# Shaping a minibinder for a MerR family regulator

The target, from a Sphingobacteriales MerR family transcriptional regulator: MKTEHVITVHDFCIYNDVEYAFIDHLQEAGIIEVTIINETTCIPVPEIQKIERLARLHTQLEVNTPGILVIDGLLDKVDNMRQEIAELRTRLRLYEDR

The starting binder, 64 residues long: EFEIVTLSKEQRKKYRKAYEKRRKRVKELLKSGSESDAEEIWDILLDDKDSLASLLIAAAKEQQ

Modelled complex:
Amino acid sequence: MKTEHVITVHDFCIYNDVEYAFIDHLQEAGIIEVTIINETTCIPVPEIQKIERLARLHTQLEVNTPGILVIDGLLDKVDNMRQEIAELRTRLRLYEDR
Amino acid sequence: EFEIVTLSKEQRKKYRKAYEKRRKRVKELLKSGSESDAEEIWDILLDDKDSLASLLIAAAKEQQ
Repeated sequence: MKTEHVITVHDFCIYNDVEYAFIDHLQEAGIIEVTIINETTCIPVPEIQKIERLARLHTQLEVNTPGILVIDGLLDKVDNMRQEIAELRTRLRLYEDR
Repeated sequence: EFEIVTLSKEQRKKYRKAYEKRRKRVKELLKSGSESDAEEIWDILLDDKDSLASLLIAAAKEQQ
């Protein structure tokens, strides 16, 4: 059985100077999925990289919540394009090694 | 199974130091208003160095 690590929403909000409402909005939009442990709401550690970046945009660039939702979608599209480029480059190398 | 991870005092201090460094640099770039600064602001805000995620992974290893 593999142990999954989480951080409490309370700690995340303290570390990043965000209100609980920010996390609620991300959850409502389906951007994150939370886990409840002993009535405590937690965030899986693998999701933290993305959420931390969104929090920085919110607090340091003053992007409102609707803007954060749009940006999250755009970042997903960029990641998909990067993956496709990496796949195409791998296929090109196979041709070059022939 | 789930395990709640908490940053140590040292790790929390390290994270907040990096957090404040980012905030100050972004604030400086916003004051200057240069178009070339927008790309730097973006890079700073998406940067993964000394990130919360990396510190949490390190903290999880120390709690085993």

The site combines a strand with a helical surface. The binder's opening strand pairs with the backbone of target E4 and V6. Its three helices meet nonpolar target residues such as I7, F12, I48 and L61, along with the target's Y15 ring and its charged E52, R53 and R56.

All structures and binding outcomes here are computed, not measured. Each round alters the working design, the best binder so far.

## Round 1: I41V

Does I41V leave binding intact?

Prediction: Yes, essentially untouched. Binder I41, in the second helix, rests against target L61, which the shorter valine only grazes. That contact seems to contribute little, and I41 stays.

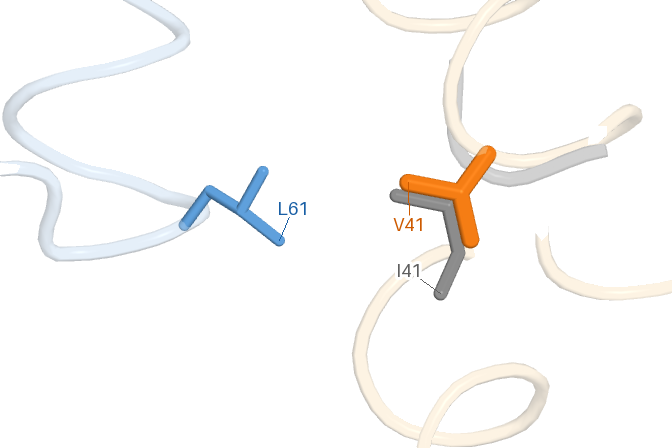
I41V beside target L61, with the old side chain gray, the new one orange and the target blue. Only one of the repeated predictions is pictured each time, with dashes for its possible hydrogen bonds; the description keeps to bonds found in a majority of the models.

## Round 2: E3N

Should we prioritize E3N when choosing binders to make?

Prediction: No particular reason; binding is about the same. This strand position pairs with target E4 and V6 through its backbone, which asparagine does too. An added hydrogen bond to target H5 brings no evident benefit, so E3 stays.

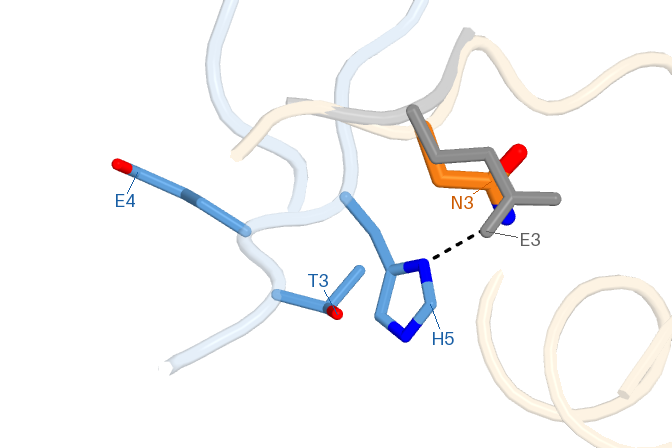
E3N with target T3, E4 and H5.

## Round 3: I4K, T6S, L7Y

What do I4K, T6S and L7Y do to binding?

Prediction: They weaken it greatly. In the binder's strand, lysine keeps isoleucine's contacts with target V6 and T8 but loses C42. In the following loop, serine gives up faint contact with target D11 and Y15, while tyrosine replaces leucine's backbone hydrogen bond to target Y15 with a side-chain bond.

A charge in a partly nonpolar spot is a plausible cause, though no change is isolated. All are dropped.

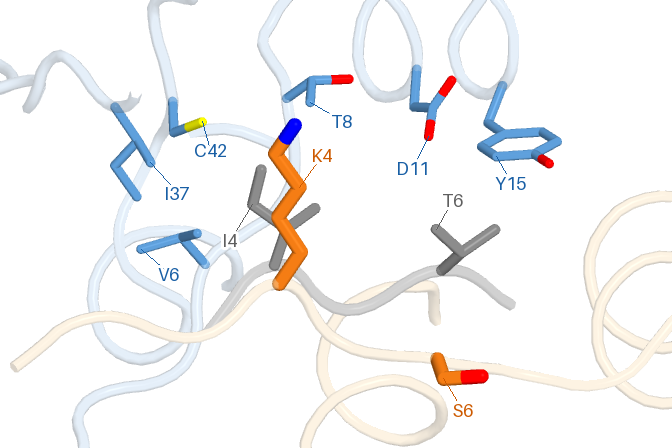
I4K and T6S among target V6, T8, D11, Y15 and C42.

## Round 4: E1N, K13E, L46M

Is binding lower or higher after E1N, K13E and L46M?

Prediction: Higher. Binder N1 keeps the backbone pairing with target E4 and extends it to K2. In the second helix, the flexible methionine preserves leucine's contacts with target R53 and also reaches L57. Binder position 13, in the first helix, has no steady contact either way.

Longer strand pairing and extra nonpolar contact could both help, but we cannot divide the credit. All three changes enter the working design.

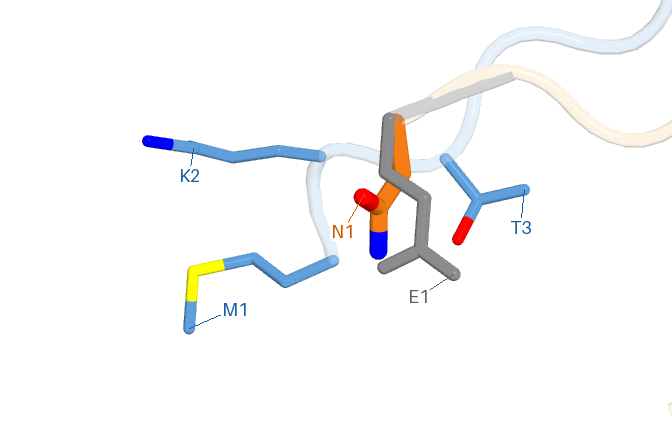
E1N beside target M1, K2 and T3.

## Round 5: F2W, R23H, L52N

Would you expect F2W, R23H and L52N to help the binder engage?

Prediction: No, they should hinder it severely. Tryptophan keeps phenylalanine's contacts from the strand and adds target P44, and histidine in the first helix still meets target Q60. In the third helix, asparagine trades leucine's contacts with target F12 and I48 for side-chain hydrogen bonds to N16 and E52.

Polar bonds probably repay lost hydrophobic packing poorly, although the other changes may share the blame, and pairing with target K2 also goes. None is kept.

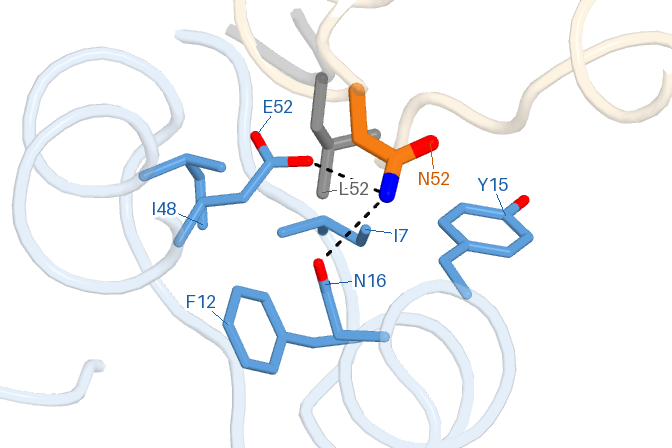
L52N among target F12, Y15, N16, I48 and E52.

## Round 6: D50N

Which binds more tightly, the D50N variant or the working design?

Prediction: Neither; they look equivalent. This binder loop position has no lasting target contact with either residue, which may be why its charge matters little. D50 stays.

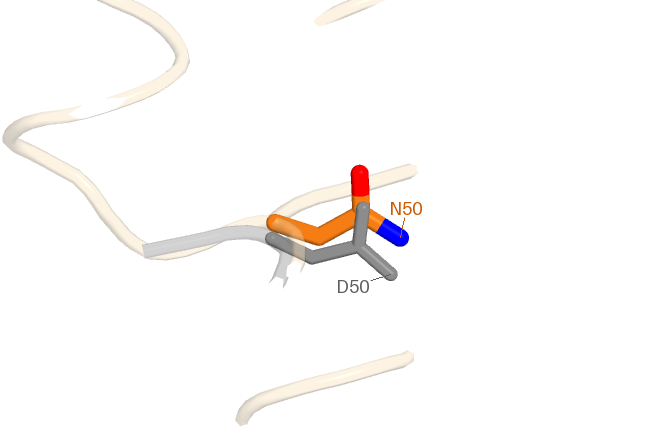
D50N, with no target residue near enough to draw.

## Round 7: L45F

Does binding survive L45F intact?

Prediction: No, it is impaired. In the second helix, phenylalanine keeps leucine's contacts with target R56, Q60 and L61 and adds L57. Meanwhile binder M46 loses target L57, and binder Y19 loses target N16. The larger ring may gain its place at the expense of other contacts, and L45 stays.

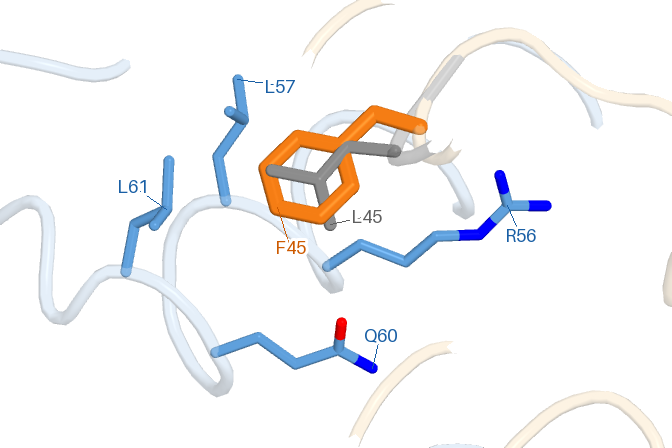
L45F against target R56, L57, Q60 and L61.

## Round 8: I41R, M46L, A53K

Does a binder with I41R, M46L and A53K deserve priority?

Prediction: No; binding falls. Arginine loses isoleucine's light touch on target L61, and the restored leucine only brushes target R53, without reaching L57. In the third helix, lysine keeps alanine's contact with target I48 but loses Q49 and the backbone bond to E52.

Any of these losses could contribute, and the working design stands.

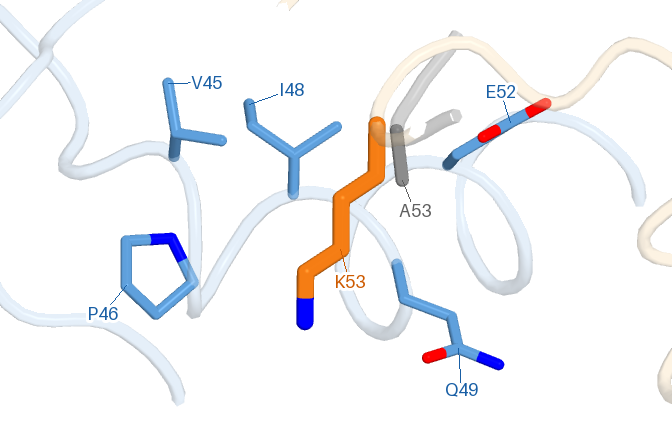
A53K near target V45, I48, Q49 and E52.

## Round 9: Y19F

What does Y19F do to binding?

Prediction: Nothing notable; it holds steady. Removing this hydroxyl from the first helix removes hydrogen bonds to target T59 and the N16 backbone, while the ring still lies against N16. Those bonds may be dispensable, or offset by new contacts from binder Y15 and L52 to target E52. Binder Y19 stays.

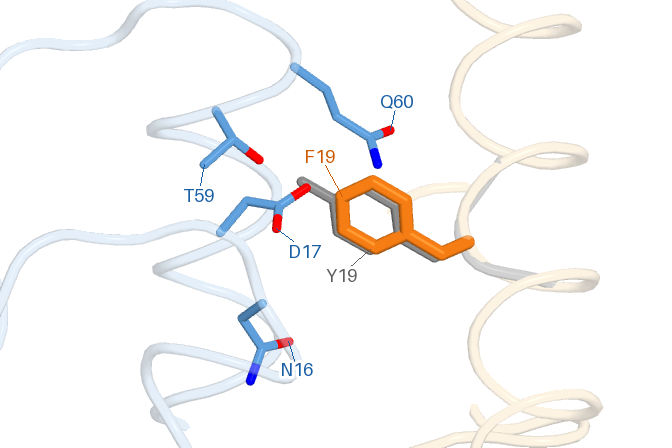
Y19F with target N16, D17, T59 and Q60.

## Round 10: A53S

Is binding lower or higher after A53S?

Prediction: Higher. Like alanine, serine sits against target I48 and Q49 and bonds through its backbone to E52, so its own contacts do not explain the gain.

Elsewhere, binder L52 reaches target I7 and binder Y19 bonds to target D17, while binder Y15 leaves target N16. A small residue may let the interface settle favorably. A53S joins the working design.

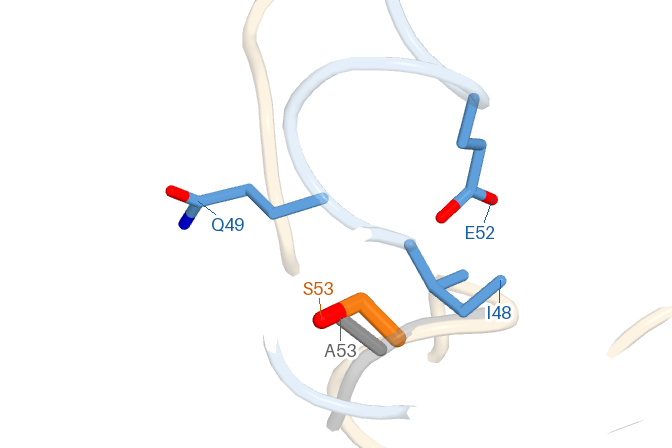
A53S beside target I48, Q49 and E52.

## Round 11: D47E

Would you expect D47E to help the binder engage?

Prediction: No, engagement seems unaffected. This loop residue bonds to target R56 through its backbone. Glutamate preserves both that bond and a negative charge near the arginine, apparently adding nothing. D47 stays.

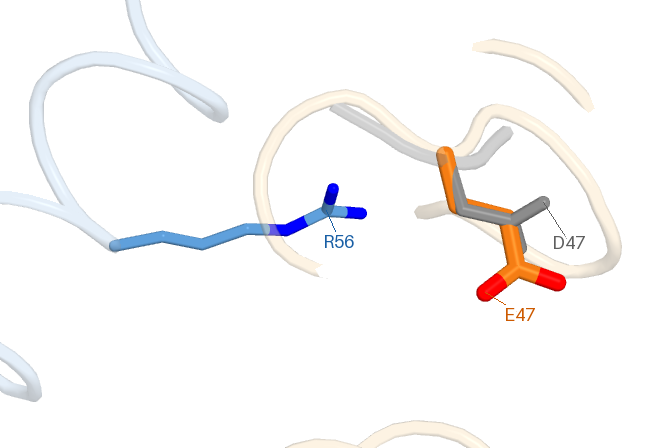
D47E beside target R56.

## Round 12: N1Y, Y15L, R23Y

Which binds more tightly, the working design or a variant with N1Y, Y15L and R23Y?

Prediction: The working design, by far. Binder position 1 keeps its strand pairing. In the first helix, binder Y15 lies against the target's own Y15 and bonds to its backbone, whereas leucine hardly reaches it. Binder Y23 spreads beyond arginine's contact with target Q60 onto R56 and L61.

Losing the aromatic contact is a reasonable suspect, but so is rearrangement around target R56. All three changes are discarded.

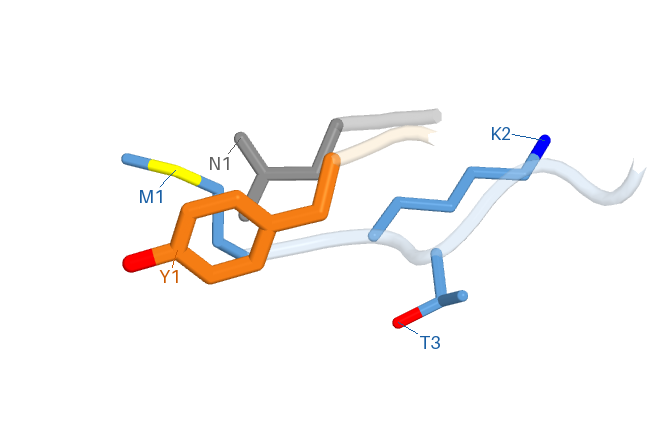
N1Y beside target M1, K2 and T3.

## Round 13: F2V, L7A, L56W

Do F2V, L7A and L56W leave binding intact?

Prediction: No, they impair it badly. Valine keeps phenylalanine's contact with target I37 but exchanges E4 and T35 for V6. Alanine loses leucine's hold on target Y15. In the third helix, tryptophan keeps target I7 but leaves V45 and I48 for Y15, suggesting that it is too large for leucine's niche.

The separate costs are unknown, and none is carried forward.

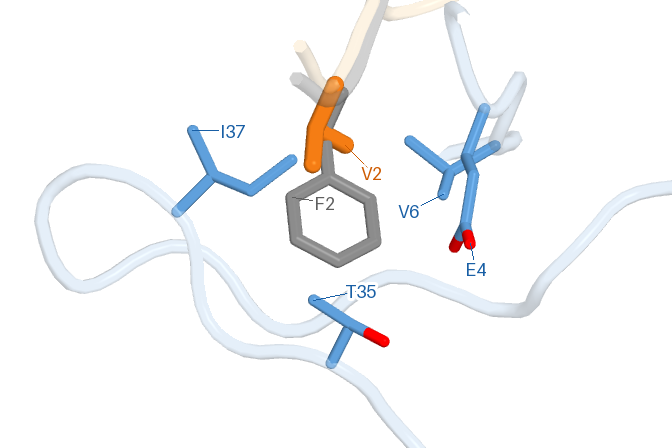
F2V with target E4, V6, T35 and I37.

## Round 14: E3K

Should E3K move up our queue of binders to make?

Prediction: No particular reason; binding is essentially unchanged. Lysine leans on target H5 instead of T3, and backbone pairing with target E4 and V6 persists. Tolerance of a reversed charge suggests that the backbone does the work. E3 stays.

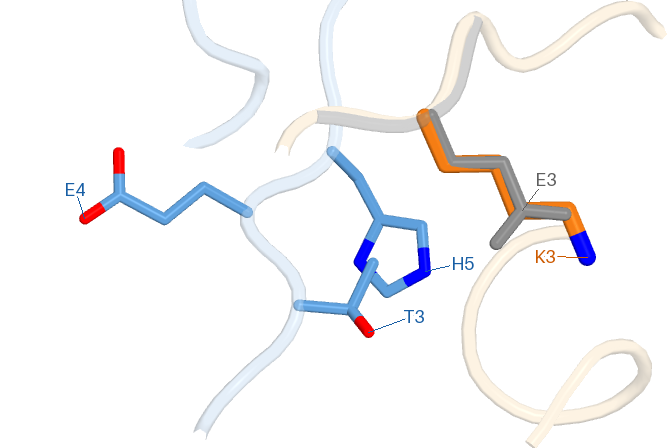
E3K with target T3, E4 and H5.

## Round 15: D47Y

What does D47Y do to binding?

Prediction: It weakens it. Tyrosine loses the loop's backbone bond to target R56 and only skims that residue, and binder R22 no longer rests against it. Since glutamate is tolerated, the cost may come from losing the negative charge or from a ring disturbing the loop. D47 stays.

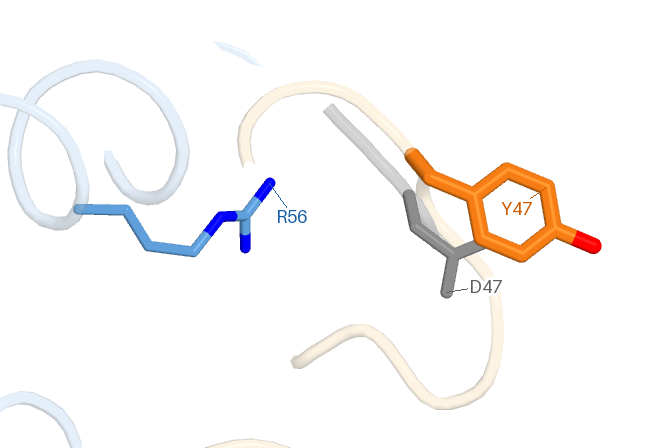
D47Y beside target R56.

## Round 16: Y19R

Is binding lower or higher after Y19R?

Prediction: Neither; essentially the same. Arginine swaps tyrosine's hydrogen bond to target D17 for bonds to the backbone of target Y15 and N16. Together with Y19F, this suggests that no particular hydrogen bond is required here. Binder Y19 stays.

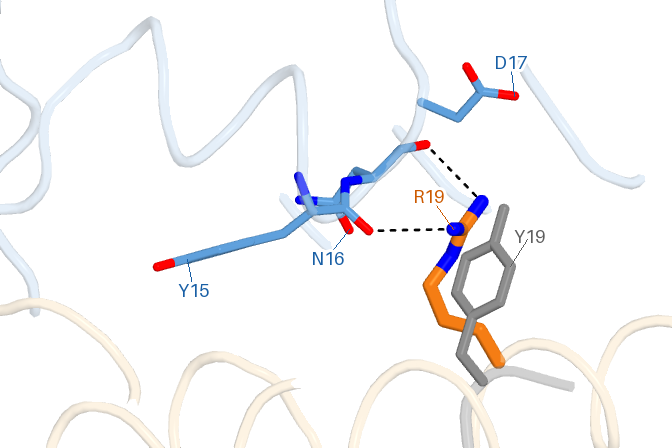
Y19R with target Y15, N16 and D17.

## Round 17: E3Q

Would you expect E3Q to help the binder engage?

Prediction: No, engagement looks much the same. Glutamine shifts from target T3 to H5 and retains the backbone pairing with E4 and V6, again the apparent essential. E3 stays.

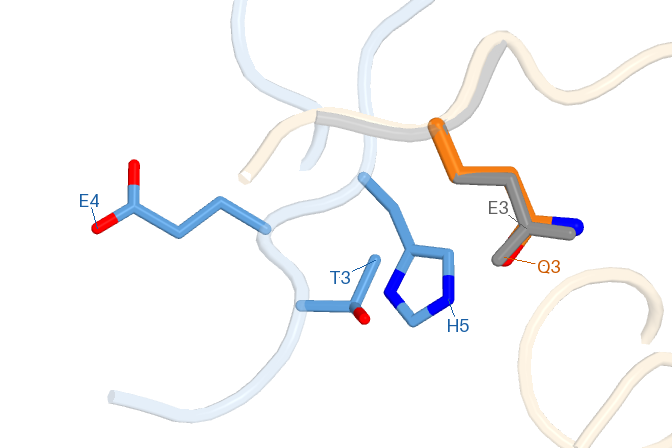
E3Q with target T3, E4 and H5.

## Round 18: F2Q, M46W, I57V

Compare a variant carrying F2Q, M46W and I57V with the working design: which binds more tightly?

Prediction: Neither; they look equivalent. Glutamine replaces phenylalanine's packing against target E4 and T35 with hydrogen bonds and still touches I37. Tryptophan keeps methionine's contacts with target R53 and adds L57 and L75. Binder position 57, in the third helix, remains at the fringe of target V45.

Each change may be neutral, or their effects may cancel. None is adopted.

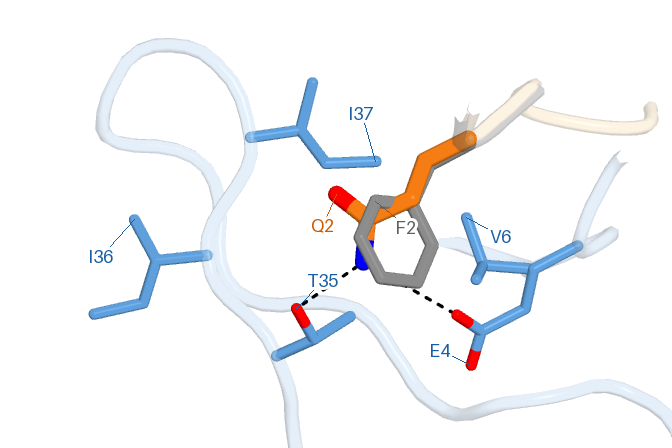
F2Q with target E4, V6, T35 and I37.

## What this target wants

The best design carries E1N, K13E, L46M and A53S, and is predicted to bind far better than the start, with a confidently modelled interface.

Its sequence: NFEIVTLSKEQREKYRKAYEKRRKRVKELLKSGSESDAEEIWDILMDDKDSLSSLLIAAAKEQQ

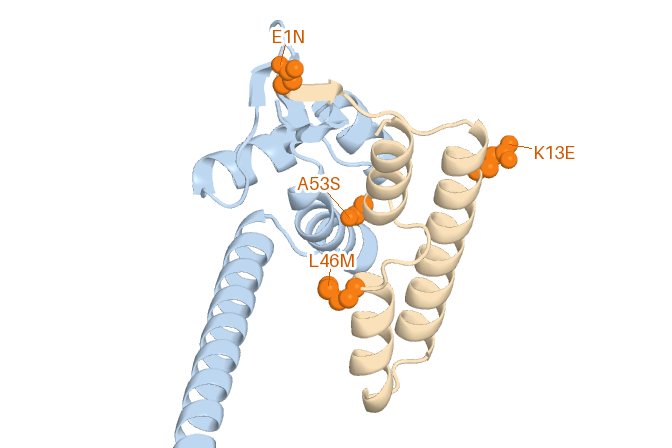
The final complex, with the target pale blue, the binder pale orange and side chains that differ from the start as orange spheres.

The predictions favor a binder strand paired with target K2, E4 and V6. Binder position 3 accepts varied polar side chains, while position 4 is probably best left nonpolar.

They also favor leucines at binder positions 52 and 56, against the patch formed by target I7, F12, V45 and I48, with binder L7 and Y15 against target Y15. Variants that make position 52 polar, enlarge 56, or shrink 7 or 15 all fare far worse in the model, though each carries other changes too.

Along the target helix from Q49 to L61, the predictions favor a binder with leucine over phenylalanine at 45, an acidic residue over tyrosine at 47, and serine over alanine at 53, each supported by a single change. Methionine at 46, and avoiding lysine at 53, have support only from combined changes. Finally, they caution against adding bulk merely to touch more of the target, because a larger side chain can cost contacts elsewhere.